The starting design was a nanobody modelled against pyridoxamine 5'-phosphate oxidase from Tessaracoccus, where it sat across a helix and the neighbouring strands and loops.

Target sequence: MENDEVTYFSPIPEEECRSLLGSVEFGRVAWTADDGVMVLPVNFQLVDGHVVFHTAQGSTLAKIADGANVAFQADEIDPDSAIGWSVLLRGTTRQAPANIPAHSWMSDERSLGVMIEETSLSGRVISGRKREQS

Starting nanobody: QVQLQESGGGLVQAGGSLRLSCTTSGFTSSRSVMSWFRQAPGEEREFVGRISPSGIFIRYADSVKGRFTISRDNAKNTFYLQMNSLKTEDTAVYYCAARDYFSSQTYWGQGTQVTVSS

Residues are numbered sequentially along each chain, without an antibody numbering scheme. The nanobody's CDR1 met the target helix at Glu15, Ser19 and Ser23, while CDR3 touched it around Arg18. CDR2 spanned the helix and strands, and the framework's Lys65 formed salt bridges with target Asp78 and Asp80. All structures and outcomes here were computed rather than measured, with each mutation judged by comparing predicted interfaces.

## Round 1: F102Y

Adding a hydroxyl in CDR3 through F102Y was predicted to be helpful. Phe102 had grazed target Asp48, and Tyr102 only brushed Glu15. The neighbouring binder residue, Tyr101, gained a hydrogen bond to target Arg18 while losing its packing against Glu15 and Ser19, so the benefit may have been indirect. This variant became the parent sequence.

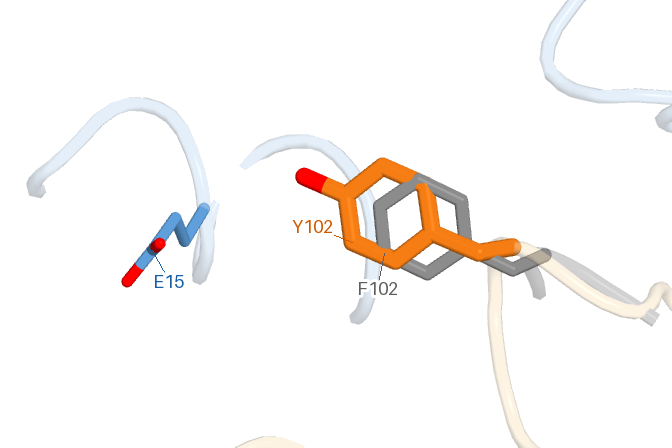
F102Y beside target Glu15, with the old side chain in gray, the new one in orange and the target in blue. These views use one predicted model apiece and draw its polar contacts as dashes; the description keeps to bonds found in a majority of the models.

## Round 2: S52T

The CDR2 mutation S52T came out behind in the prediction and was dropped. Threonine kept serine's hydrogen bond to target Glu16 and added contact with Leu20. However, binder Pro53 no longer rested against Glu16, and Tyr101 lost its hydrogen bond to target Arg18. The extra methyl group may have disturbed a close fit.

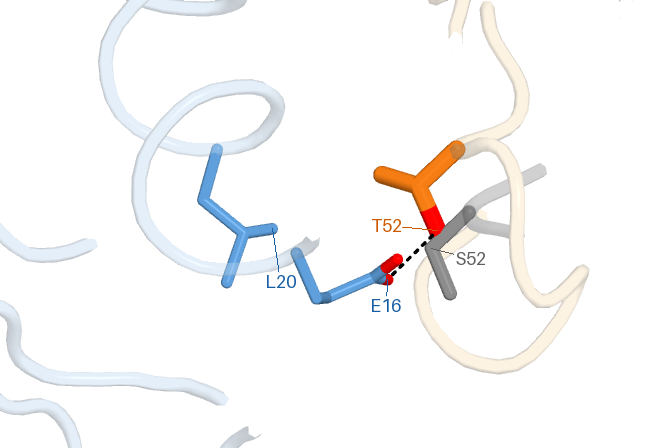
S52T with target Glu16 and Leu20.

## Round 3: S52N

S52N was also expected to hurt. Ser52 had hydrogen-bonded to target Glu16, but the asparagine variant could not be placed reliably, leaving its contacts unknown. A longer amide may have been a poor substitute for the compact hydroxyl.

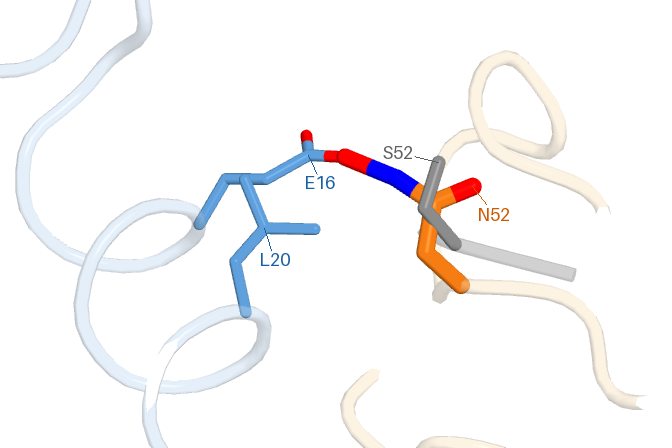
S52N near target Glu16 and Leu20.

## Round 4: F57R

With F57R in CDR2, the modelled interaction got much weaker. Phe57 had lain between helix and strands, against target Ile12, Glu16, Leu20, Ile83, Gly84, Trp85 and Val125. No dependable arrangement emerged for arginine, whose charge was probably ill suited to this largely nonpolar patch.

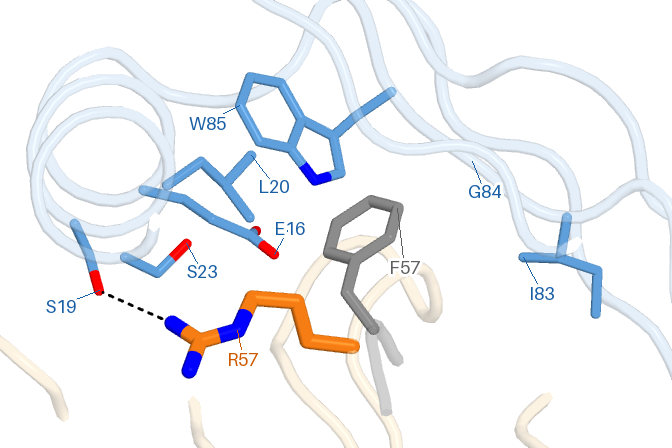
F57R among target residues including Glu16, Leu20, Ile83 and Trp85.

## Round 5: R50S

R50S, at the start of CDR2, was expected to reduce affinity sharply. Arg50 had formed a salt bridge with target Glu76 and leaned against Ser23, hydrogen-bonding to its backbone. The variant's placement was uncertain, but serine lacks both the charge and the reach for that role.

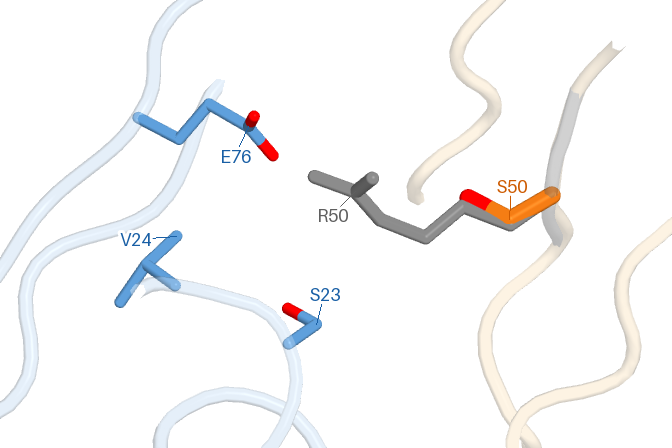
R50S laid onto the parent's pose, with target Ser23, Val24 and Glu76.

## Round 6: S54Y

Enlarging a CDR2 side chain through S54Y was predicted to be harmful. Ser54 had made both backbone and side-chain hydrogen bonds with target Glu16, whereas tyrosine merely lay against it. A new backbone hydrogen bond between binder Val33 and target Ser19 apparently did not make up the loss.

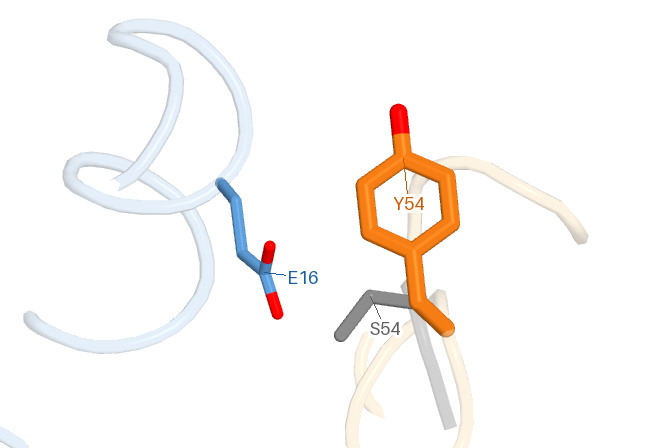
S54Y beside target Glu16.

## Round 7: F57L

F57L fell far behind the parent sequence in the prediction. Leucine is nonpolar, yet the variant found no trustworthy position on the target. This suggested that the patch around target Leu20, Trp85 and Val125 needed the size or flat shape of the phenyl ring as well as its hydrophobicity.

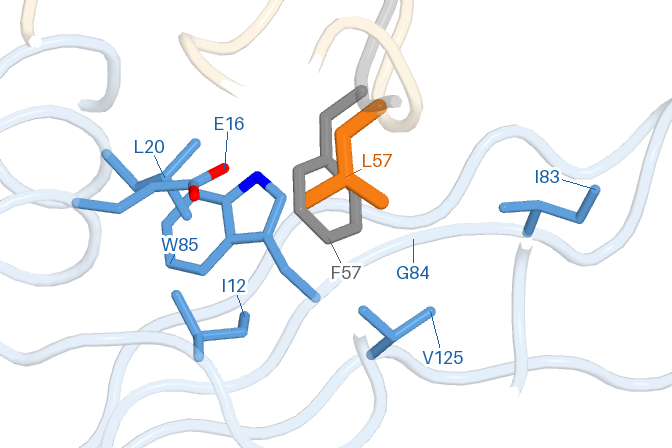
F57L with target residues including Ile12, Leu20, Trp85 and Val125.

## Round 8: S52E

Introducing an acid with S52E was expected to hurt considerably. The new contacts could not be established. Glutamate would, however, replace a hydrogen-bond donor with a negative charge beside target Glu16, making repulsion and crowding plausible causes.

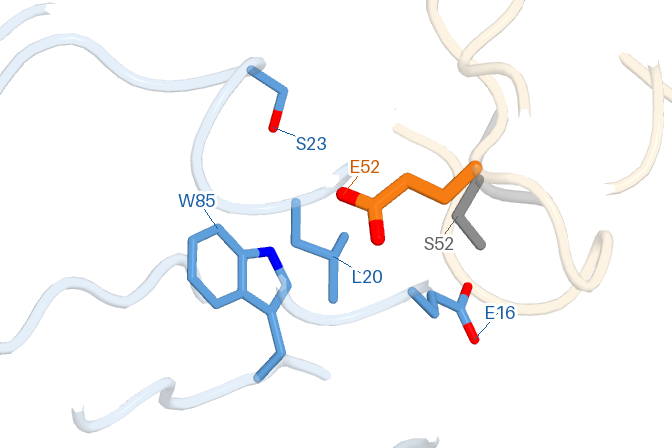
S52E superimposed on the parent's pose, with target Glu16, Leu20, Ser23 and Trp85.

## Round 9: F57P

F57P greatly weakened the modelled interaction. How the variant would sit remained unclear. Proline's small ring probably could not cover the target surface from Ile12 to Val125 as phenylalanine had, and its constrained backbone may also have distorted CDR2.

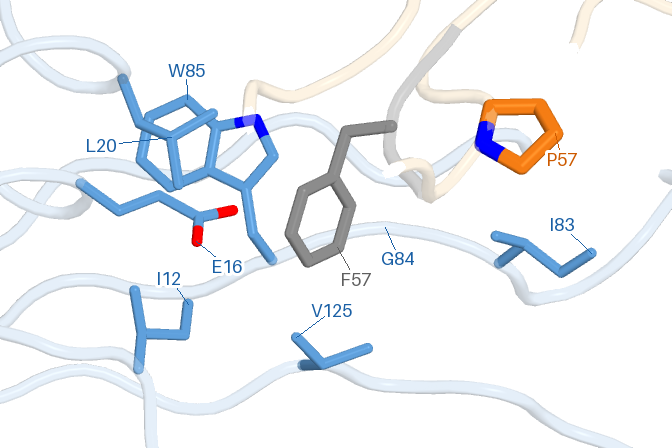
F57P amid target residues including Ile12, Leu20, Ile83 and Val125.

## Round 10: Y101P

The CDR3 mutation Y101P came out far ahead in the prediction. Tyr101 had hydrogen-bonded to target Arg18 and touched both it and Gly49. Proline nestled against Arg18 and Ser19, and its backbone formed a hydrogen bond with that of Gly49. Binder Tyr102 now lay against Arg18 and took over the hydrogen bond to it.

Farther away, binder Lys65 gained a salt bridge to target Asp78, while binder Arg59 lost a hydrogen bond to the backbone of Ile77. Proline may have held CDR3 in a shape that let both it and its neighbour engage the target. F102Y/Y101P became the parent sequence.

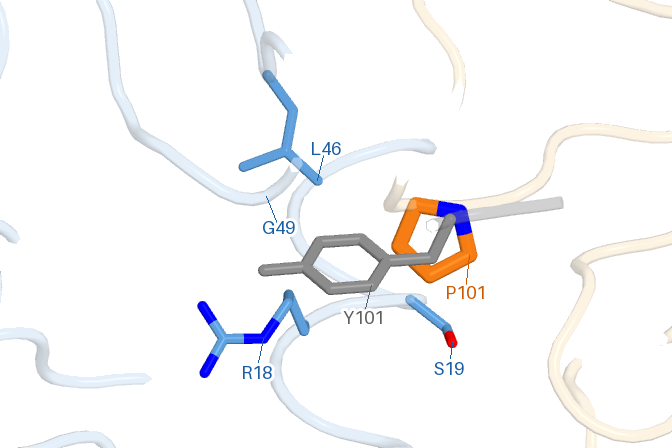
Y101P with target Arg18, Ser19, Leu46 and Gly49.

## Round 11: S52T

On the new parent sequence, S52T was predicted to be very harmful. Threonine again preserved the hydrogen bond to target Glu16 and added packing against Leu20. These contacts did not explain the large setback.

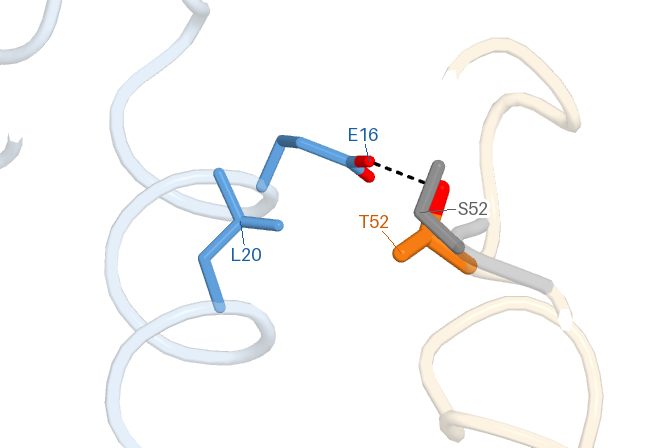
S52T alongside target Glu16 and Leu20.

## Round 12: S52R

A large drop in affinity was expected from S52R. In principle, arginine could have replaced serine's hydrogen bond to target Glu16 with a salt bridge, but no reliable complex emerged. Since every larger residue tried here had fared worse, whatever its charge, limited space seemed the likeliest explanation.

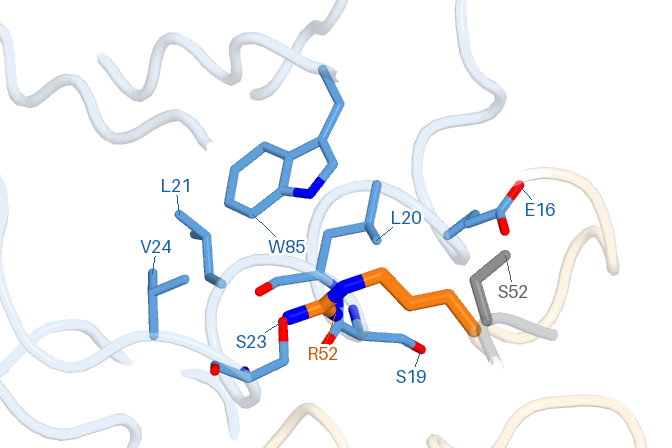
R52 of the S52R variant overlaid on the parent's pose, with target residues including Glu16, Leu20, Ser23 and Trp85.

## Round 13: I56Y

I56Y in CDR2 was predicted to be harmless, but offered no clear gain. Ile56 had only skimmed target Ile83, while tyrosine settled against Ile83 and Val125. The position appeared to have room for a ring without depending on the added contact. The parent sequence kept isoleucine.

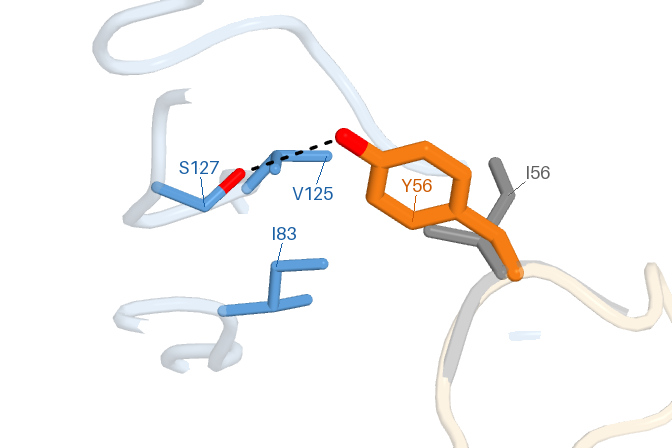
I56Y near target Ile83, Val125 and Ser127.

## Round 14: R50Q

The modelled interaction became far weaker with R50Q. The salt bridge to target Glu76 vanished, glutamine scarcely reached Ser23, and the nanobody shifted on the target. Together with R50S, this suggested that a neutral polar group could not stand in for the long, charged arginine.

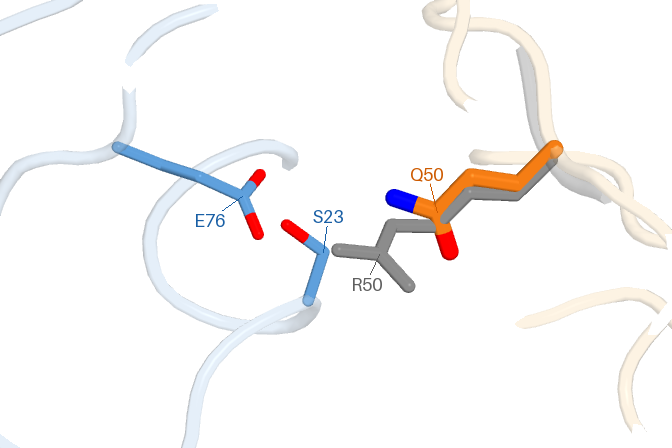
R50Q with target Ser23 and Glu76.

## Round 15: S54R

S54R was expected to reduce affinity substantially. Arginine formed a salt bridge with target Glu16 and lay against it and Pro13, and binder Arg59 gained packing against target Glu76. Serine's hydrogen bonds to Glu16 were lost, however, as they had been with tyrosine. Their precise geometry seemingly mattered more than a complementary charge.

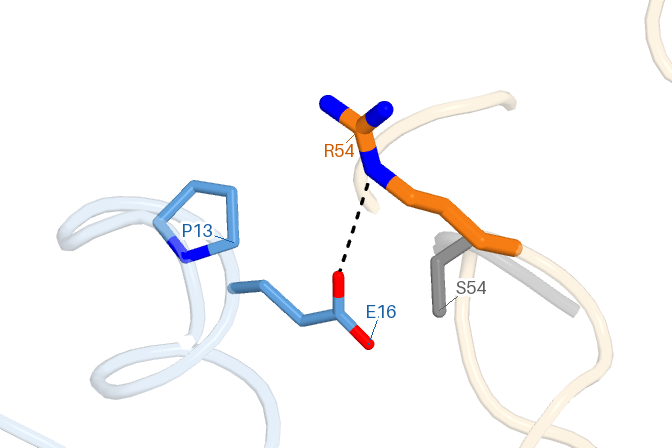
S54R beside target Pro13 and Glu16.

## The resulting design

The best design was F102Y/Y101P, which came out far ahead of the starting nanobody in the prediction. Its interface was modelled with moderate confidence.

Final nanobody: QVQLQESGGGLVQAGGSLRLSCTTSGFTSSRSVMSWFRQAPGEEREFVGRISPSGIFIRYADSVKGRFTISRDNAKNTFYLQMNSLKTEDTAVYYCAARDPYSSQTYWGQGTQVTVSS

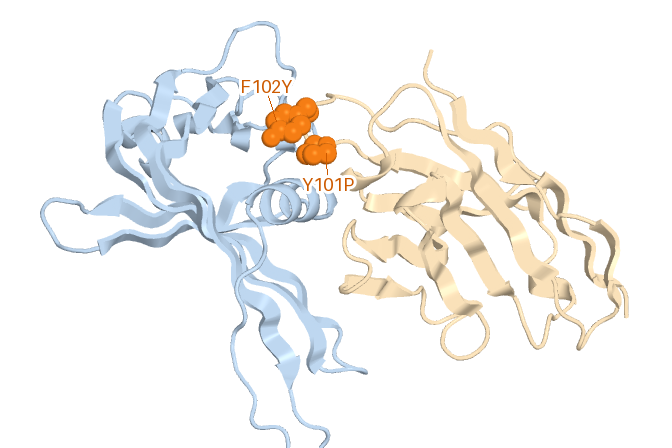
The whole final complex, with the target in pale blue, the binder in pale orange and the Y101P and F102Y side chains as orange spheres.

Against this target, the predictions favored a binder anchored through CDR2. Phe57 supplied an aromatic ring for the nonpolar patch around target Leu20 and Trp85, Arg50 offered a long, positive side chain to target Glu76, and Ser52 and Ser54 presented small hydrogen-bond donors to target Glu16. In CDR3, they favored proline at 101 and tyrosine at 102, fitted against target Arg18 and Gly49. Binder position 56 accepted either isoleucine or tyrosine.

The predictions argued against enlarging either serine, removing the charge at 50, or exchanging the ring at 57 for a smaller or charged side chain. Extra packing, and even a new salt bridge, proved a poor trade in the models when it displaced the existing hydrogen bonds to target Glu16.